Side-chain replacements in a minibinder against an MBL fold metallo-hydrolase

The target is an MBL fold metallo-hydrolase from Pseudomonadota.

Target sequence: MLFYNTGNEGDLQHMSDHGGVAYQLLTHRDEAGPSQARIRDRFGCKLGCSAIEAPFVAKHGKPDLEFGADDDRIEDIDIVHTPGHTDGSVCFFYRSPHGQSYLFSGDTIFQWNGKWSTFVLSSFGGSKAALAESLTRLRAWSPDIVLSSGFVGEVAYREVTREDWTAALDERIARLGGSS

Starting binder sequence: SSRARRDGIVVESDDGNAAELLDFVLRRHRLHGSGHRRLILIKEPGITILAYSIFASSTPVRDPYQYIPPRRRR

This is the structural model for those sequences.
């Protein structure tokens, strides 16, 4: 499983050293890039994204899998439709059979210097109202670890408790409702 | 709340960082190939997960590879 994208050729060798790639999953159009075609050519993997994002992703190679609004799972990965950052943004959720749960939040919610942060690309169909609704929906998901596509800080992930996760979501929902 | 606009892209943020986020959005494809990326490796029985995150700071890192240790065991 590969989440997000890279433009570095050395990373393809790193993927090969770790058993290759069966699926590449993108959360939204800003993750798309020329490397998705190279990754597909190297590993024969399937590229998946939201149907809403698919026309923009296709500029760099046609997705093999386009998730419609009623698609909520691929393999062992849950698909959470979370419009707001873009109109087709999703999160991916993996509940490991070994006791950890992972949320791949894309750019829907991320760390900025140790603080939970959000932003909206209104030019890509995003909106604060949609994002607030999507963060509310994410309260039903209890990750142990959140991994964002963009971040600022020392590490690209955060370990969370349920209490910390709920508090982070509620704080960002309140900020989205308090700005116009 | 802050807004920034350039090259047809509009960013809205509630943290006063819309200009920095717009710069990140405009530069993202170049950052994918640089020391501004982080690879997260999750290695579990029956699955290997790779996640490539983009570090939005101007300072690149030498070693982009990070491992998430198993937290809970049978």

Every structure and outcome here is a prediction, and none rests on a binding measurement.

1. Binder phenylalanine 55 to leucine alters a loop residue that lies against target Phe151, Val152 and Gly153. The modelled interaction is about as strong as before, so the starting design remains the running best. Leucine keeps the contacts with Phe151 and Val152, which suggests that a smaller hydrophobic group can do the ring's job.

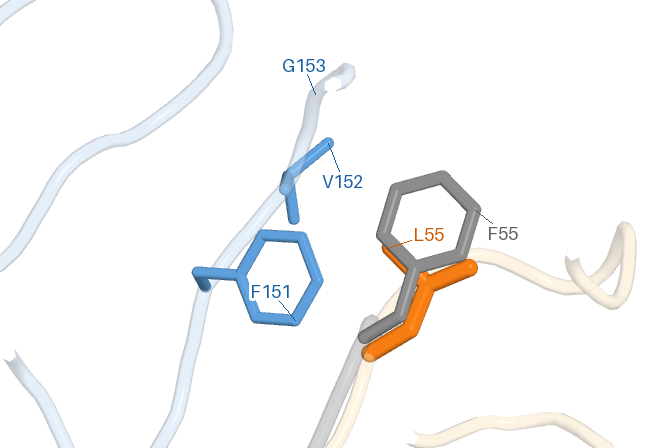
Phenylalanine 55 to leucine, with the old side chain in gray, the new one in orange, and target Phe151, Val152 and Gly153 in blue. Here and below, any dashes link polar atoms that lie close in one sampled model; some don't hold up in repeat predictions, and the text doesn't count them.

2. This trial pairs binder isoleucine 47 to alanine with serine 57 to threonine. Ile47, in strand 4, touches target Met1 and Tyr94, while Ser57, in a loop, grazes target Val152. The modelled interaction hardly changes, and neither replacement is kept. Ala47 has no lasting contact, whereas Thr57 settles against Val152. A loss and a gain may cancel, or both may be minor.

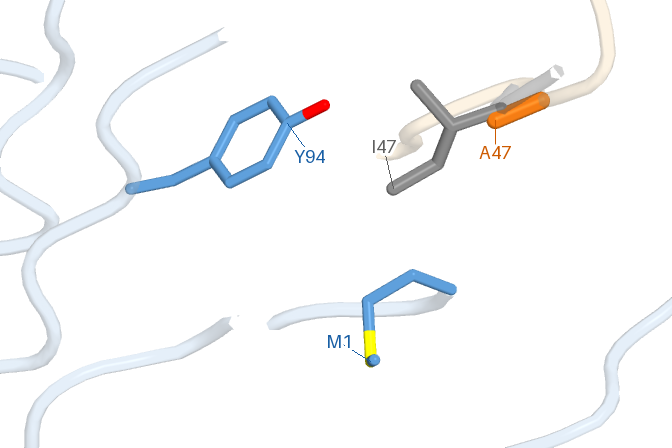
Isoleucine 47 to alanine, beside target Met1 and Tyr94.

3. Binder arginine 71 to methionine removes the charge from a loop residue resting on target Gln100. The running best stands, as the modelled interaction holds level. Methionine only brushes target His98, so the contact with Gln100 probably contributes little.

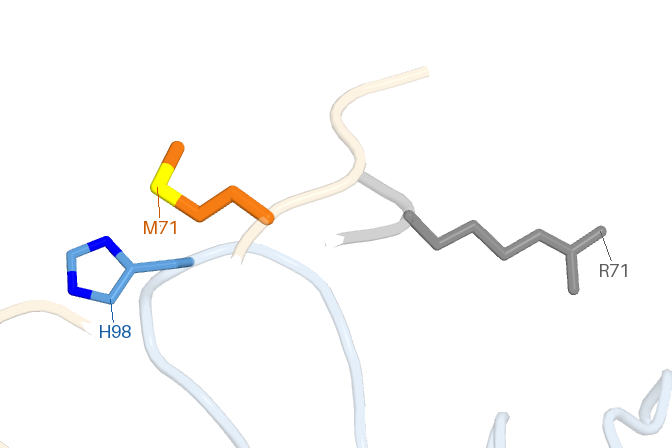
Arginine 71 to methionine near target His98, with the old binder superimposed on the new pose.

4. Further along the binder's tail, arginine 73 to asparagine changes a residue with no persistent target contact. It makes no appreciable difference to the modelled interaction and is set aside. Asparagine finds no partner either, which is the likely reason.

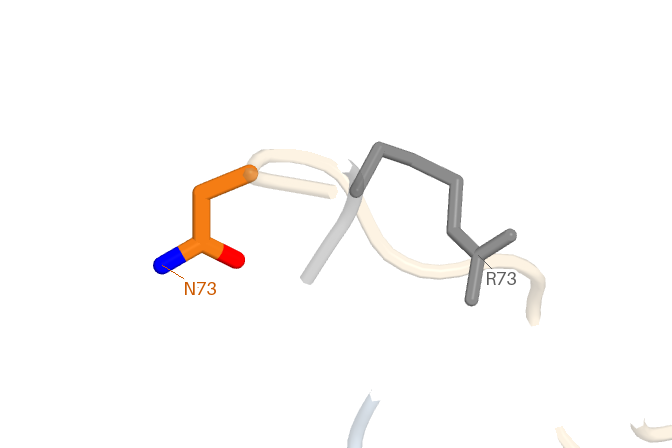
Arginine 73 to asparagine, with the old binder superimposed on the new pose and no target residue near enough to draw.

5. Binder aspartate 14 to tyrosine affects a loop residue that forms a salt bridge with target Lys128 and lies against target Arg175, to which its backbone hydrogen bonds. The modelled interaction stays much the same, and Asp14 is retained. Tyrosine preserves the backbone bond and touches target Val120, Lys128, Arg175 and Leu176. Lysine and arginine have long nonpolar stems that can support a ring, so broader packing may offset the lost charge pair.

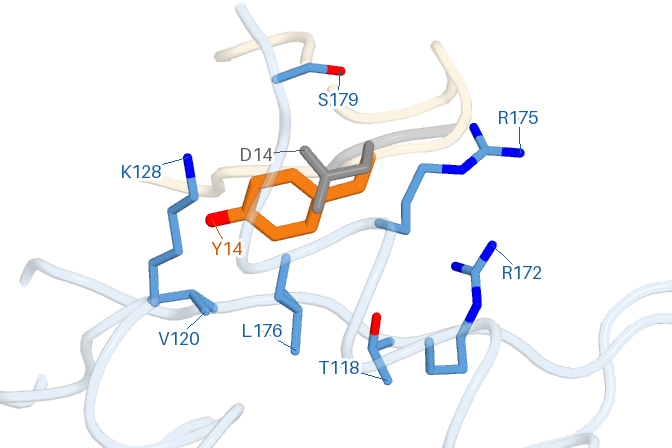
Aspartate 14 to tyrosine, among target Val120, Lys128, Arg175 and Leu176.

6. In binder strand 2, the replacement is valine 10 to lysine. The valine touches target Ser123, and its backbone hydrogen bonds to target Ser122 and Ser123. With the modelled interaction essentially unchanged, valine stays. Lysine gives up the packing but keeps both bonds, suggesting that this position works mainly through its backbone.

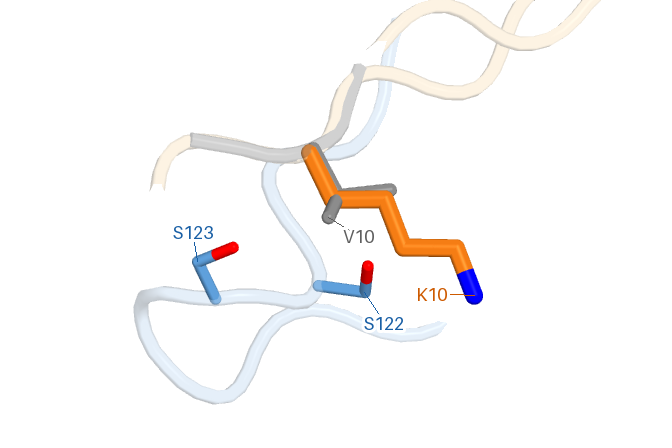
Valine 10 to lysine, next to target Ser122 and Ser123.

7. Binder arginine 28 to valine shortens a helix 1 residue that touches target Asp30, forms a salt bridge with target Asp107 and hydrogen bonds to target Ser149. The modelled interaction comes out about even, and the replacement is dropped. Valine only skims Asp30, but binder His29 now hydrogen bonds to that residue and meets target Phe124. This neighbor may compensate, or the arginine's polar contacts may barely repay the cost of shedding water.

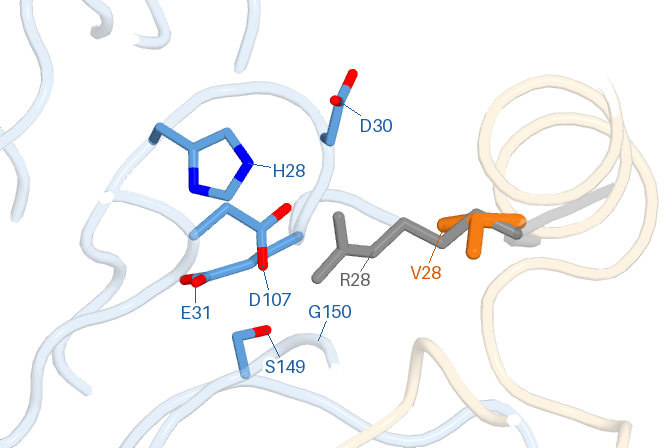
Arginine 28 to valine, with target Asp30, Asp107 and Ser149.

8. Binder leucine 50 to phenylalanine falls in strand 4, where the leucine pairs its backbone with target Met1 and Phe3 and rests its side chain on target Met15. The modelled interaction gets stronger, and this variant becomes the running best. Phenylalanine keeps those contacts and also reaches target Leu2, His18 and Val21. The larger, flat side chain probably fills a mostly nonpolar space between the target's first strand and the nearby helix. Some distant contacts shift too, with binder Arg28 and His29 gaining polar links to target Asp30.

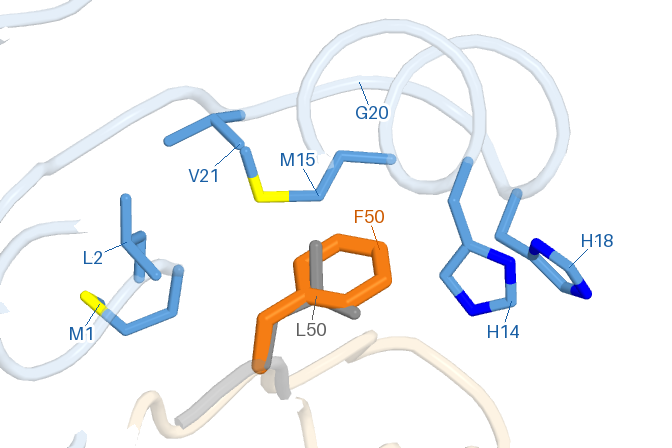
Leucine 50 to phenylalanine, among target Leu2, Met15, His18 and Val21.

9. Binder histidine 32 to arginine changes a loop residue that lies along target Asn5, Thr6 and Gly7 and hydrogen bonds to the backbone of Asn5 and Gly7. Compared with the Phe50 design, the modelled interaction is similar, so His32 remains. Arginine keeps Asn5 and Thr6 but trades Gly7 for a bond to the backbone of target Asp30 and contact with target Glu31. The exchange appears roughly even.

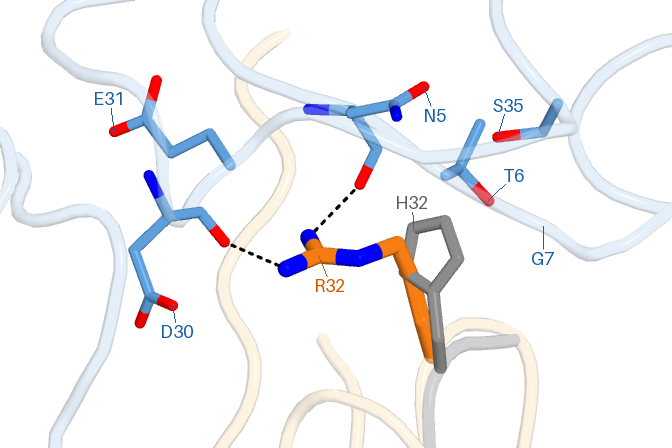
Histidine 32 to arginine, near target Asn5, Thr6, Gly7, Asp30 and Glu31.

10. In binder strand 5, isoleucine 68 to valine trims a side chain that sits on target Ile145 and Tyr157. The modelled interaction barely moves, leaving the running best in place. Valine reaches both residues, so the extra carbon of isoleucine seems dispensable on this hydrophobic patch.

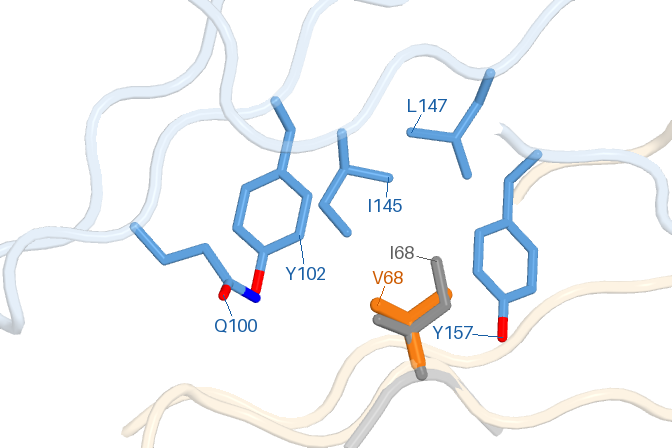
Isoleucine 68 to valine, beside target Ile145 and Tyr157.

11. Arginine 74 to leucine changes the binder's C-terminal residue, which has no stable partner on the target. No real change in the modelled interaction follows, and arginine is kept. Leucine is equally unengaged, presumably because no nonpolar surface lies within easy reach.

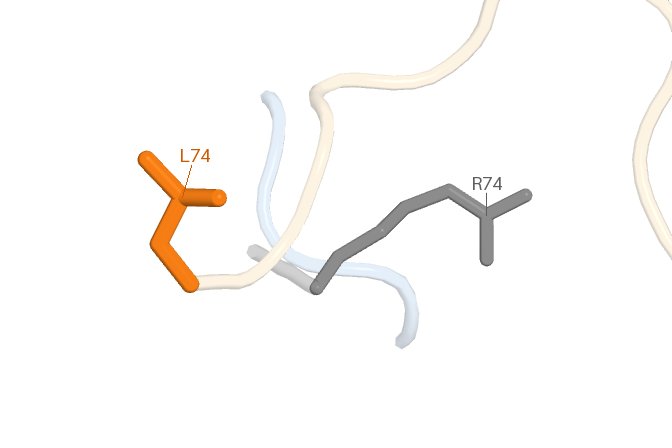
Arginine 74 to leucine, with the old binder overlaid on the new pose and no target residue within drawing distance.

12. Binder isoleucine 54 to phenylalanine comes together with phenylalanine 55 to leucine. Ile54, at the end of strand 4, pairs its backbone with target Ser149 and Phe151, and Phe55 leans on that same Phe151. The pair makes the modelled interaction stronger, and both replacements enter the running best. The new residues have the same partners as the old, so their own contacts do not explain the gain. Next door, binder Ser53 adds a hydrogen bond to the backbone of target Gly150, perhaps reflecting a better seated strand, while other contacts come and go. Leu55 alone is neutral in trial 1, which hints at a role for Phe54, but the background differs and Phe54 is never tried alone.

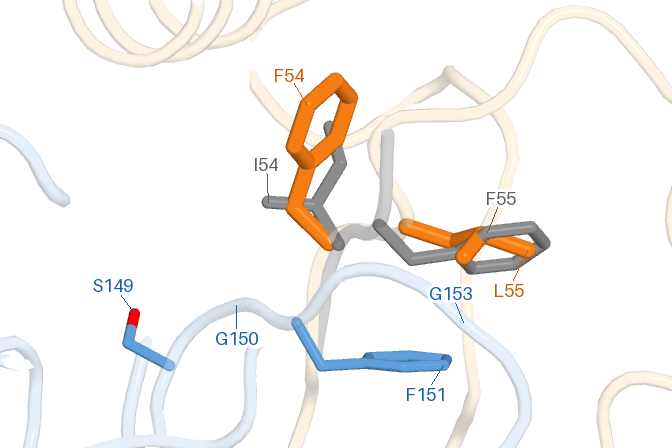
Isoleucine 54 to phenylalanine and phenylalanine 55 to leucine, with target Ser149, Gly150, Phe151 and Gly153.

13. Binder arginine 73 to asparagine returns in a new setting. In the running best, this arginine touches target Gly99, hydrogen bonds to its backbone and forms a salt bridge with target Asp144. The modelled interaction is little affected, and Arg73 stays. Asparagine loses all those contacts, which suggests that they are worth little, perhaps because the tail is mobile and exposed to water.

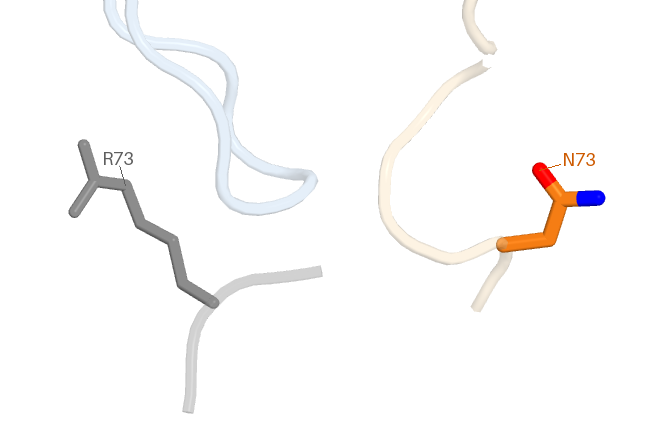
Arginine 73 to asparagine, with the old binder overlaid on the new pose and no target residue close enough to show.

14. In binder helix 1, glutamate 20 to serine shrinks and neutralizes a residue lying against target Trp112. The strength of the modelled interaction is about the same, so glutamate is retained. Serine still touches the tryptophan, and neither length nor negative charge seems necessary here.

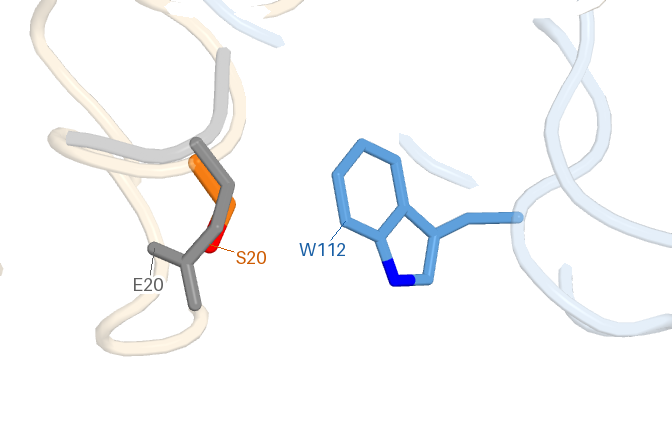
Glutamate 20 to serine, next to target Trp112.

15. Binder histidine 29 to arginine, in the same helix, replaces a residue that hydrogen bonds to target Asp30. A stronger modelled interaction results, and Arg29 joins the running best. The hydrogen bond becomes a salt bridge. Histidine is mostly uncharged at neutral pH, whereas arginine stays positive, which probably suits the aspartate better. Binder Phe24 also gains contact with target Trp112 and may contribute.

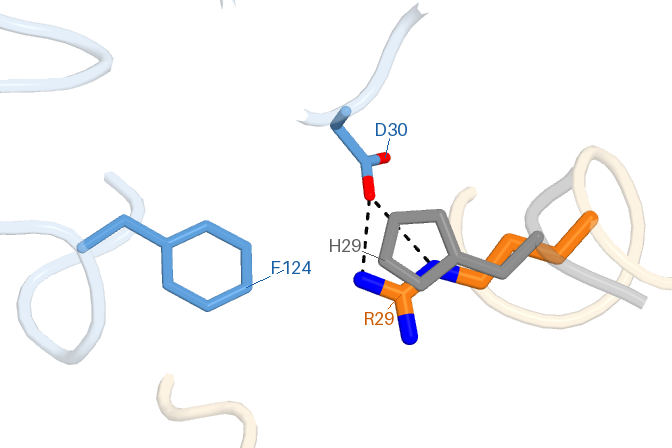
Histidine 29 to arginine, with target Asp30 and Phe124.

16. Binder phenylalanine 50 to leucine changes the strand 4 residue that touches target Leu2, Met15, His18 and Val21. The modelled interaction gets much weaker, and the running best keeps Phe50. Leucine maintains the backbone pairing with target Met1 and Phe3, but its side chain reaches only Met15. This mirrors trial 8 and supports the inference that filling this space adds something that strand pairing alone cannot supply.

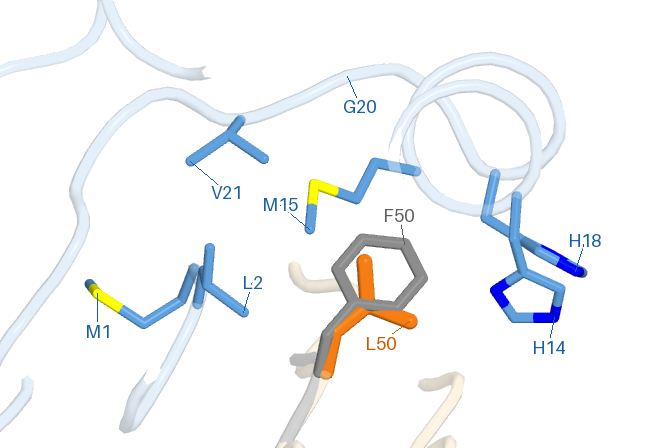
Phenylalanine 50 to leucine, among target Leu2, Met15, His18 and Val21.

The best design overall comes from trial 15. It carries histidine 29 to arginine, leucine 50 to phenylalanine, isoleucine 54 to phenylalanine and phenylalanine 55 to leucine. Its modelled interaction is much stronger than that of the starting design, and its interface is predicted with confidence.

Final binder sequence: SSRARRDGIVVESDDGNAAELLDFVLRRRRLHGSGHRRLILIKEPGITIFAYSFLASSTPVRDPYQYIPPRRRR

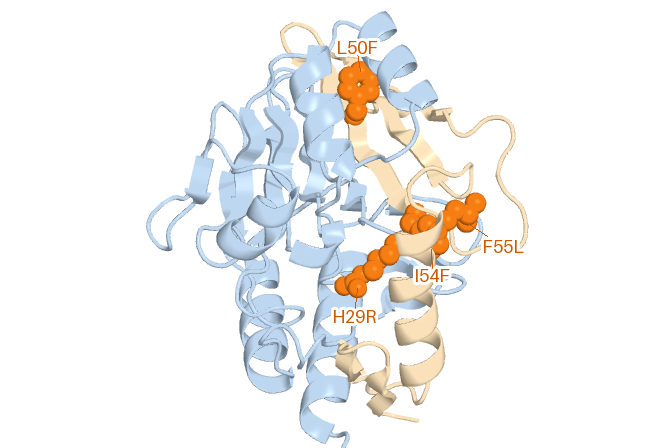
The whole final complex, with the target in pale blue, the binder in pale orange and the side chains that differ from the start as orange spheres.

Against this target, the predictions favor backbone pairing supported by well fitted hydrophobic side chains. Binder strand 4 pairs with target Met1 and Phe3, then with target Ser149 and Phe151, while binder positions 10 and 12 pair with target Ser122 and Val120. The clearest side-chain preference is for phenylalanine at binder position 50, among target Leu2, Met15, His18 and Val21. The predictions also favor a positive arginine at binder position 29, facing target Asp30, and binder Phe54 with Leu55 as a pair.

Binder positions 10, 14, 20, 28, 32 and 68 each tolerate the alternative tried, and replacing the tail arginines brings no predicted benefit. Not every salt bridge matters equally, since those at binder positions 14, 28 and 73 can each be given up at little predicted cost. The change to avoid is shrinking binder position 50 to leucine, which greatly weakens the modelled interaction even with its backbone hydrogen bonds intact.